Mutating a minibinder against AmpD

The target is the 1,6-anhydro-N-acetylmuramyl-L-alanine amidase AmpD.

Target sequence: MNNLQIDQDGLASNVSFIHSPNQDARPAGHDIKLIVIHNISLPPNEYGSNGVIELFTNQLDPDAHPYYAEIHQLKVSSHFFIRRDGSVIQFVPCTQRAWHAGASNWQGQERCNDFSIGIELEGSDFEAFESPQYVAVNKLVTAIKQAYPIEDIVGHSDIAPSRKTDPGPYFDWSQVDTK

Starting binder sequence: QYYADEYLTPEEQVEQRYEMADKALKQLSKHADVDGLDPSDYDFTDADQFKELMKKILEFAKENNLENLLTFQI

The two are predicted to dock like this:
């Protein structure tokens, strides 16, 4: 049975929490209506390192990898990160705005960070995601829908189709319970 | 650079789509024949057509072991 719940402060139970400074207040009066699915891997196409955690906490070492030299100054985050084994880390309370969407539009509404929750899956555009990751996604989606009036679950590529490809062609949407 | 919100005009969206596809194809073309992956065959005012081409580009890169040439911005 799913024992993951989102509390009134927007924190998920039984999930590791690592504070990201890359967050701010959501605009007043906005419902949280959207879940946005991403993929990420740091170093690119490699899994299991601390790269994503370090990026989201402004600790990425520019000398550790050539790509890190390009991105280490970005101020970005997501609400949740799901490792290949299905373990979940929360960086930002759901009541706060995480910085995951960038320039975006969904059904005519701009600034998708204002009204969405970002879920990053450790992965890439080039291979399938793991079965435990879909289990974790569905647990999160269930808990988020119980706490907030979610209208849609989409990919980053759906809200930023001019510049983003994630979660990519190997993300199996049929394994996500969108009801 | 922040993932804070900003808005792109429809024209800017189309320009970014061509830039993204063109950059990817230029990298791949250094190592493989990319005939059949031509942005001009797609209507980039239609986001679904852009996504279709990008999917083919990603699949081409994977089939040719060129994935590491394609690093899209986080």
């Amino acid at each position: 049975m799913n024992n993951l719940q989102i509390d009134q402060d927007g924190l998920a139970s039984n999930v590791s929490f690592i504070h990201s400074p890359n967050q701010d207040a959501r605009p007043a009066g906005h419902d949280i209506k959207l879940i946005v699915i991403h993929n990420i891997s740091l170093p690119p196409n490699e899994y299991g390192s601390n790269g994503v955690i370090e990026l989201f906490t402004n600790q990425l070492d520019p000398d550790a990898h050539p790509y890190y030299a390009e991105i280490h100054q970005l101020k970005v985050s997501s609400h949740f990160f799901i490792r290949r084994d299905g373990s979940v880390i929360q960086f930002v309370p759901c009541t706060q705005r995480a910085w995951h969407a960038g320039a975006s539009n969904w059904q005519g509404q701009e600034r998708c960070n204002d009204f969405s929750i970002g879920i990053e899956l450790e992965g890439s555009d080039f291979e399938a995601f793991e079965s435990p990751q879909y289990v974790a996604v569905n647990k999160l989606v269930t808990a988020i829908k119980q706490a907030y009036p979610i209208e849609d679950i989409v990919g980053h590529s759906d809200i930023a189709p001019s510049r983003k490809t994630d979660p990519g062609p190997y993300f199996d949407w049929s394994q996500v319970d969108t009801k | 650079q922040y993932y804070a919100d900003e808005y792109l005009t429809p024209e800017e969206q189309v320009e970014q789509r061509y830039e993204m596809a063109d950059k990817a194809l230029k990298q791949l073309s250094k190592h493989a024949d990319v005939d059949g992956l031509d942005p001009s065959d797609y209507d980039f005012t239609d986001a679904d057509q852009f996504k279709e081409l990008m999917k083919k580009i990603l699949e081409f890169a994977k089939e040719n072991n060129l994935e590491n040439l394609l690093t899209f911005q986080i």

All structures and outcomes here are computed predictions, not measurements, and real binding may differ.

Trial 1. The starting binder has no reliable pose, so its residues have no assignable contacts. What happens on mutating its Glu59 to Ile, in helix 2, and Glu67 to Gln, in a loop?

Result: Computed binding goes up sharply, and this design becomes the running best. Ile59 rests on target Pro169, and Gln67 on target Phe126. Removing negative charges beside these nonpolar rings probably helps, though neither mutation can be credited alone.

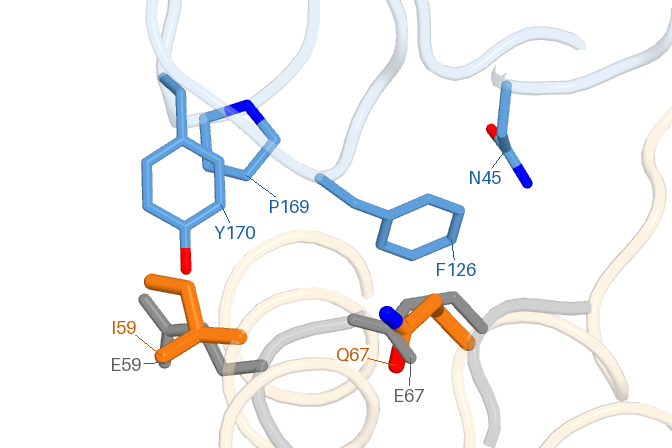
Glu59 to Ile and Glu67 to Gln, with old side chains gray, new ones orange, and target Asn45, Phe126, Pro169 and Tyr170 blue. Only one of the repeated predictions is pictured each time, with dashes for its possible hydrogen bonds; the text goes by what most predictions agree on, which may be fewer bonds.

Trial 2. Binder Gln13, in helix 1, only grazes target Ser162. Does Gln13 to Glu make a difference?

Result: The score is essentially unchanged, and Gln13 stays. Glutamate brushes the same serine, while binder Asp5 loses contact with target Arg111. So light a touch may be indifferent to charge.

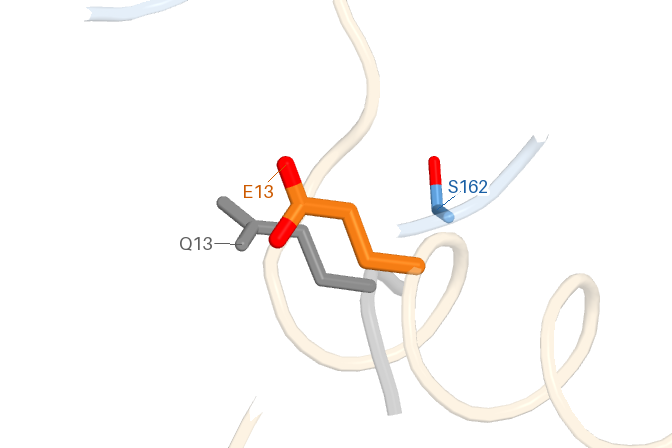
Gln13 to Glu beside target Ser162.

Trial 3. In binder helix 2, Leu58 sits against target Asp125, Phe126, Thr165 and Pro169. How does Leu58 to Phe fare?

Result: The variant is inferior by the score, so Leu58 remains. Phenylalanine keeps those neighbours and binder Gln13 settles against target Ser162, but binder Gln1, Phe50 and Ile59 part from target Lys75, Ser162 and Pro169, respectively. The larger ring seems to shift how the binder sits.

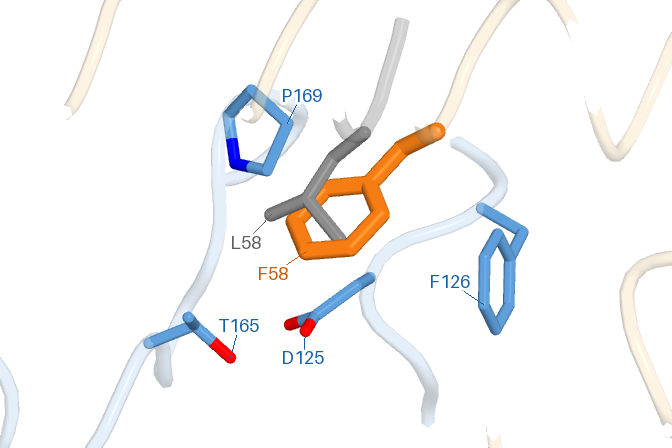
Leu58 to Phe among target Asp125, Phe126, Thr165 and Pro169.

Trial 4. The binder's N-terminal Gln1 touches target Lys75, and its Leu58 occupies the patch around target Phe126 and Pro169. What follows from Gln1 to Asn with Leu58 to Asn?

Result: Computed binding goes down steeply, and both mutations are dropped. The binder can no longer be placed reliably. A polar amide is probably a poor substitute for leucine against those rings, although position 1 may contribute.

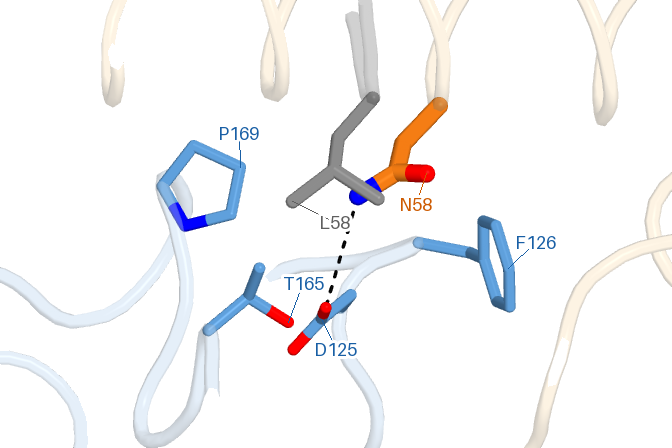
Leu58 to Asn with target Asp125, Phe126, Thr165 and Pro169.

Trial 5. Binder Gln67 leans on target Phe126, while the binder's C-terminal Ile74 nestles against target Ile40, Leu42 and Tyr67. What do Gln67 to Leu and Ile74 to Gly do?

Result: This pair is far inferior to the running best by the score. No dependable pose remains. Glycine has no side chain to fill that hydrophobic site and makes the tail more flexible, a plausible cause that cannot be separated from the change at 67.

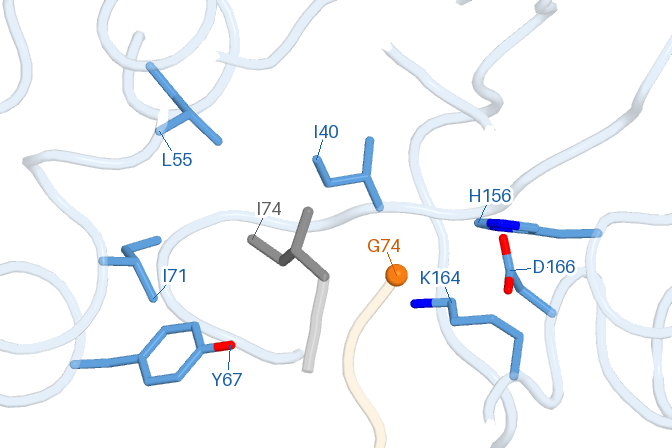
Ile74 to Gly, overlaid on the earlier pose, with target residues including Ile40, Leu55, Tyr67 and Ile71.

Trial 6. Along binder helix 2, Ala47 meets target Pro161 and Lys62 lies against target Phe126. What comes of Ala47 to Ile plus Lys62 to Leu?

Result: Computed binding falls a long way, leaving the running best in place. The prediction gives no trustworthy pose. Isoleucine may crowd the proline, or leucine may lack the reach of lysine's long, flexible chain.

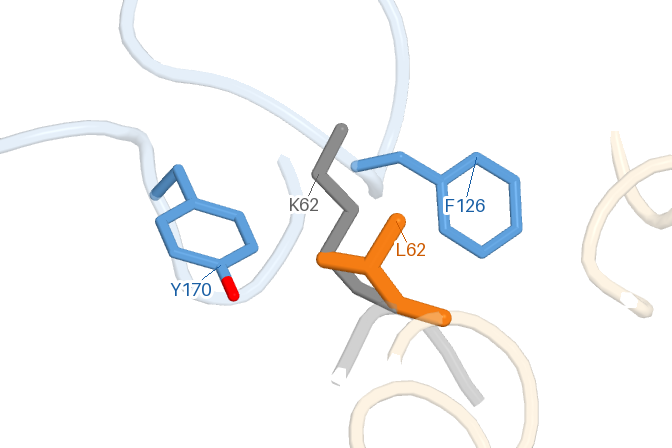
Lys62 to Leu near target Phe126 and Tyr170.

Trial 7. Phe72, in the binder's C-terminal loop, makes only glancing contact with target Tyr67, Asp125 and Thr165. What does adding a hydroxyl, through Phe72 to Tyr, change?

Result: The design is superior by the score and becomes the running best. Tyr72 lies against target Pro44 and Tyr67, with a backbone hydrogen bond to the latter, although binder Asn68 loses its hydrogen bond to target Asn45. The more polar ring appears to seat the loop more snugly.

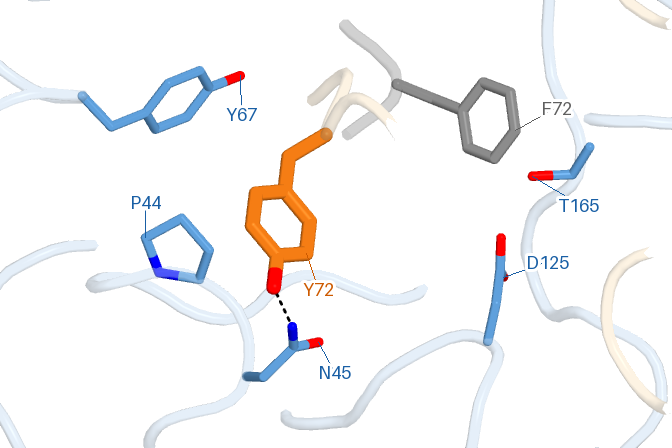
Phe72 to Tyr with target Pro44, Asn45, Tyr67, Asp125 and Thr165.

Trial 8. In the binder's N-terminal loop, Ala4 has no consistent partner, while Tyr7 touches target Glu110 and hydrogen bonds to target Arg111. How do Ala4 to Pro and Tyr7 to Pro turn out?

Result: Computed binding goes up, and both prolines join the running best. Pro4 forms a backbone-to-backbone hydrogen bond with target Ala103, and Pro7 rests on target Glu110 and Arg111. Binder Tyr3 gains target Val76 and His100, and binder Asp5 gains target Gly102, while binder Arg17 loses a hydrogen bond to target Ser162. Proline restricts backbone motion, so either mutation or both may hold the loop in a shape that fits.

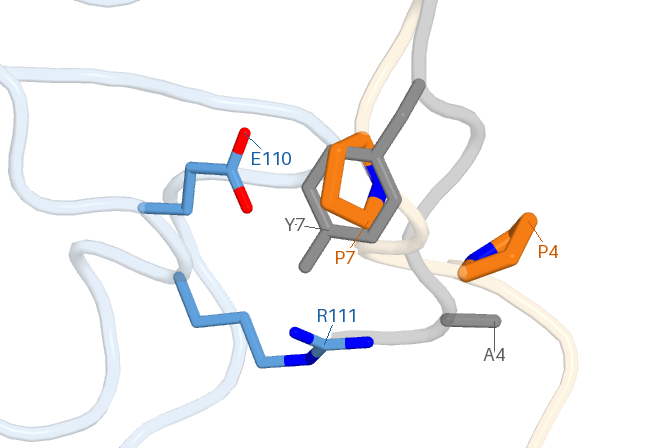
Ala4 to Pro and Tyr7 to Pro with target Glu110 and Arg111.

Trial 9. Binder Arg17, in helix 1, hydrogen bonds to the backbone of target Pro161 and touches target Ser162; binder Ile59 rests on target Pro169. What is the effect of Arg17 to Lys with Ile59 to Leu?

Result: By the score the variant is far inferior, and it is set aside. Lys17 keeps the serine contact but lacks the hydrogen bond, and Leu59 moves to target Tyr170. Among other shifts, binder Lys51 leaves target Pro161, and binder Tyr72 loses a hydrogen bond to the backbone of target Ser41. Lysine may be unable to match arginine's reach and bonding geometry, but both mutations could matter.

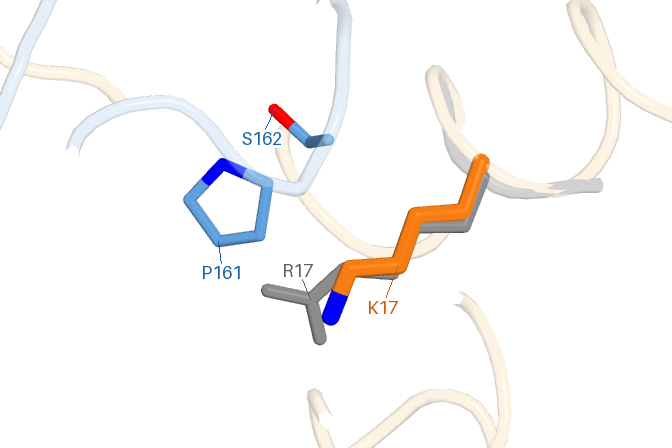
Arg17 to Lys beside target Pro161 and Ser162.

Trial 10. Binder Gln13 now sits against target Ser162, and binder Thr71, in a loop, has no lasting target contact. What about Gln13 to Glu together with Thr71 to Tyr?

Result: Computed binding goes down, so neither is kept. Glu13 still meets the serine, and Tyr71 finds no steady partner. Binder Tyr72 loses its bond to target Ser41, and binder Ile74 leaves target Leu42. Since Glu13 is neutral in trial 2, disturbance of the tail by Tyr71 seems likelier, though the background differs.

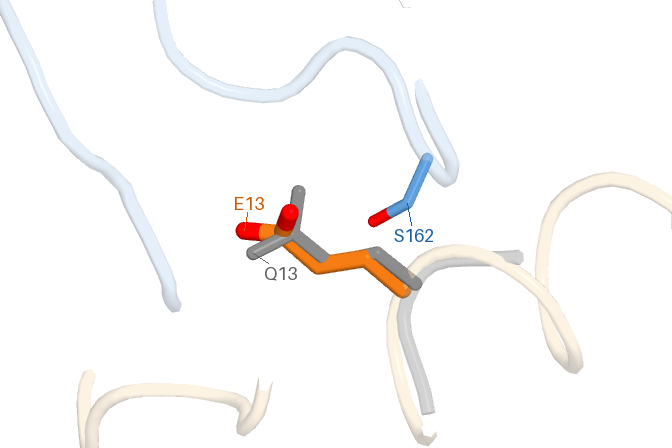
Gln13 to Glu next to target Ser162.

Trial 11. Binder Pro7 contacts target Glu110 and Arg111. How does the design respond to Pro7 to Gln?

Result: Computed binding holds about level, and Pro7 is retained. Gln7 touches target Ala103 and Glu110, while the binder's tail trades some contacts for others. Proline therefore seems dispensable at 7, at least with Pro4 present.

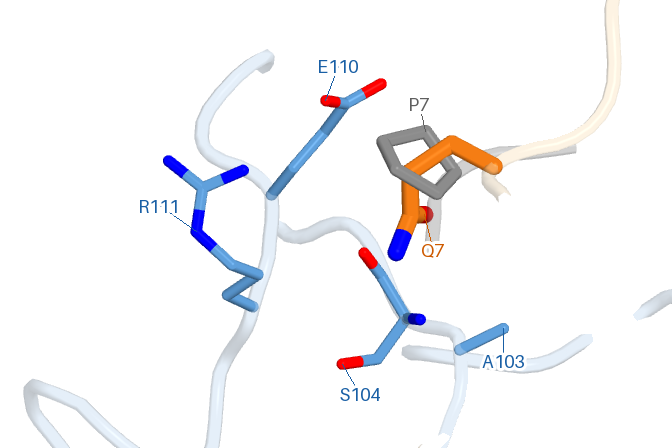
Pro7 to Gln with target Ala103, Ser104, Glu110 and Arg111.

Trial 12. With binder Ile59 lying on target Pro169, what does Ile59 to Leu do alone?

Result: Leucine is inferior by the score, and Ile59 stays. Leu59 reaches both target Pro169 and Tyr170, and binder Asn68 regains its bond to target Asn45. However, binder Asp5 slips off target Arg111, and binder Ile74 loses its backbone hydrogen bond to target Tyr67. Different branching may nudge the whole binder. The drop is smaller than in trial 9, suggesting that Lys17 adds a cost there.

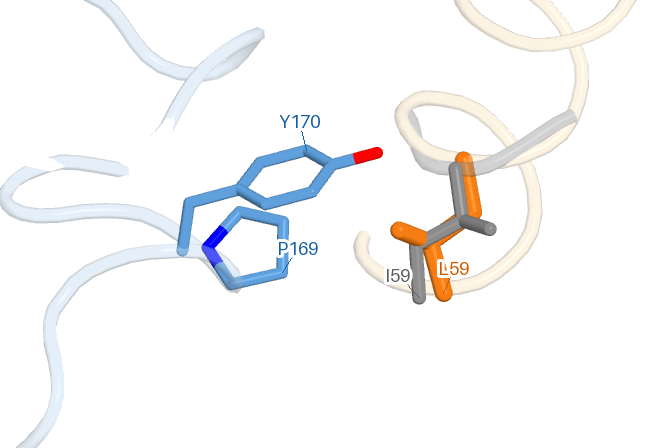
Ile59 to Leu beside target Pro169 and Tyr170.

Trial 13. Binder Met20, in helix 1, lies along target Arg163; binder Tyr72 engages target Ser41, Pro44 and Tyr67. Where do Met20 to Asp and Tyr72 to Leu lead?

Result: There is a large drop in computed binding, and the running best stands. Asp20 merely skims target Ser162, and Leu72 keeps only target Pro44, without tyrosine's hydrogen bonds. The binder's N-terminal loop also loses contacts. Both replacements may be too short to do their predecessors' work, and their shares are unknown.

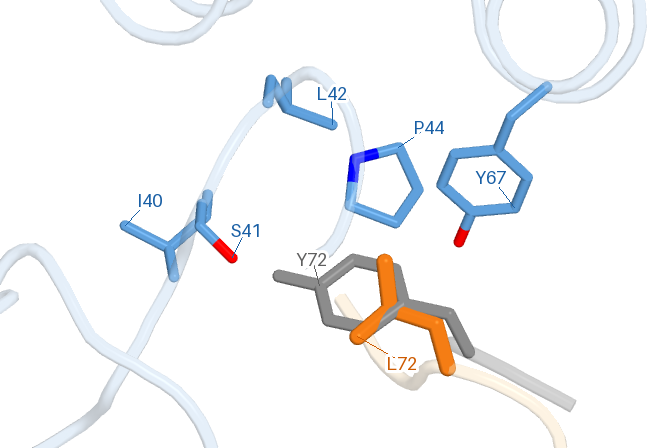
Tyr72 to Leu among target Ile40, Ser41, Leu42, Pro44 and Tyr67.

Trial 14. Tyr2, in the binder's N-terminal loop, leans on target Lys75, and binder Ile59 on target Pro169. What happens with Tyr2 to Arg and Ile59 to Ala?

Result: Far inferior by the score, this pair is discarded. The binder has no convincing placement. Arginine may be repelled by the lysine, and alanine may leave the proline poorly covered.

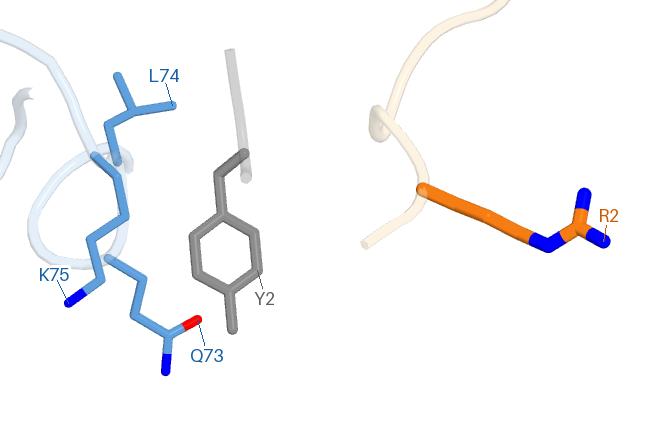
Tyr2 to Arg, overlaid on the earlier pose, with target Gln73, Leu74 and Lys75.

Trial 15. Binder Gln1 now lacks a regular partner, and binder Asn68, in a loop, just brushes target Asn45. Do Gln1 to Gly and Asn68 to Val matter?

Result: Computed binding goes down greatly, and neither mutation is adopted. Gly1 grazes target Trp99. Binder Val68 and Ala61 now meet target Phe126 in place of binder Lys62 and Leu70, while binder Gln67 hydrogen bonds to target Asn45. Hydrophobic valine may draw the loop into a less favorable arrangement, though Gly1 cannot be excluded as a cause.

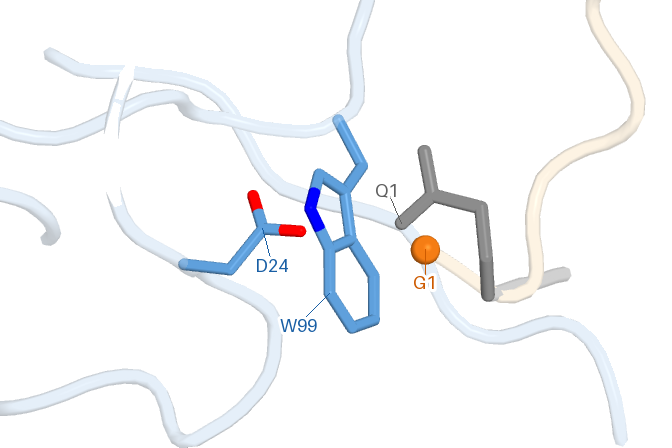
Gln1 to Gly, with the earlier binder overlaid on the new pose, near target Asp24 and Trp99.

The overall best design comes from trial 8. It carries Ala4 to Pro, Tyr7 to Pro, Glu59 to Ile, Glu67 to Gln and Phe72 to Tyr, is far superior to the start by the score, and has a confidently predicted interface.

Final binder sequence: QYYPDEPLTPEEQVEQRYEMADKALKQLSKHADVDGLDPSDYDFTDADQFKELMKKILIFAKENNLQNLLTYQI

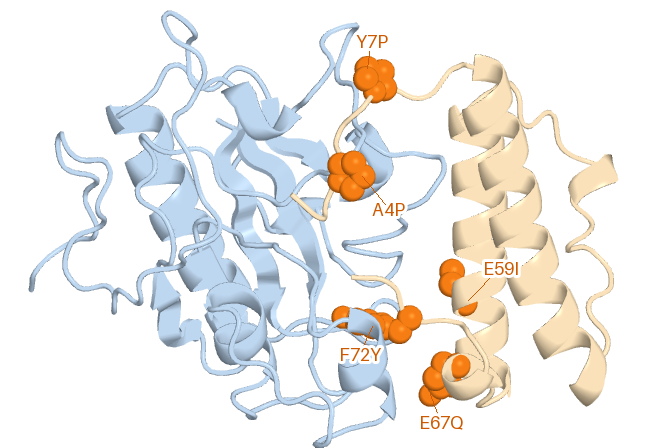
The final complex, with the target pale blue, the binder pale orange and side chains that differ from the start as orange spheres.

Against AmpD, the predictions favor closely fitted aliphatic side chains on binder helix 2: Leu58 against target Phe126 and Pro169, and Ile59 on that same proline, with binder Lys62, Gln67 and Leu70 also covering the phenylalanine. In the binder's tail, they favor tyrosine at 72, combining an aromatic ring with hydrogen bonding, and a hydrophobic Ile74 among target Ile40, Leu42, Leu55, Tyr67 and Ile71.

With less certainty, because these mutations come in pairs, they favor binder Arg17 bonding to the backbone of target Pro161, Met20 along target Arg163, Tyr2 on target Lys75 and Pro4 beside target Ala103. Binder position 7 tolerates glutamine, and 13 tolerates glutamate as a lone change.

The predictions argue against phenylalanine at 58 and leucine at 59. Paired mutations also caution against a polar residue at 58, shortened side chains at 20, 59, 72 or 74, and added hydrophobicity at 47, 62, 67, 68 or 71.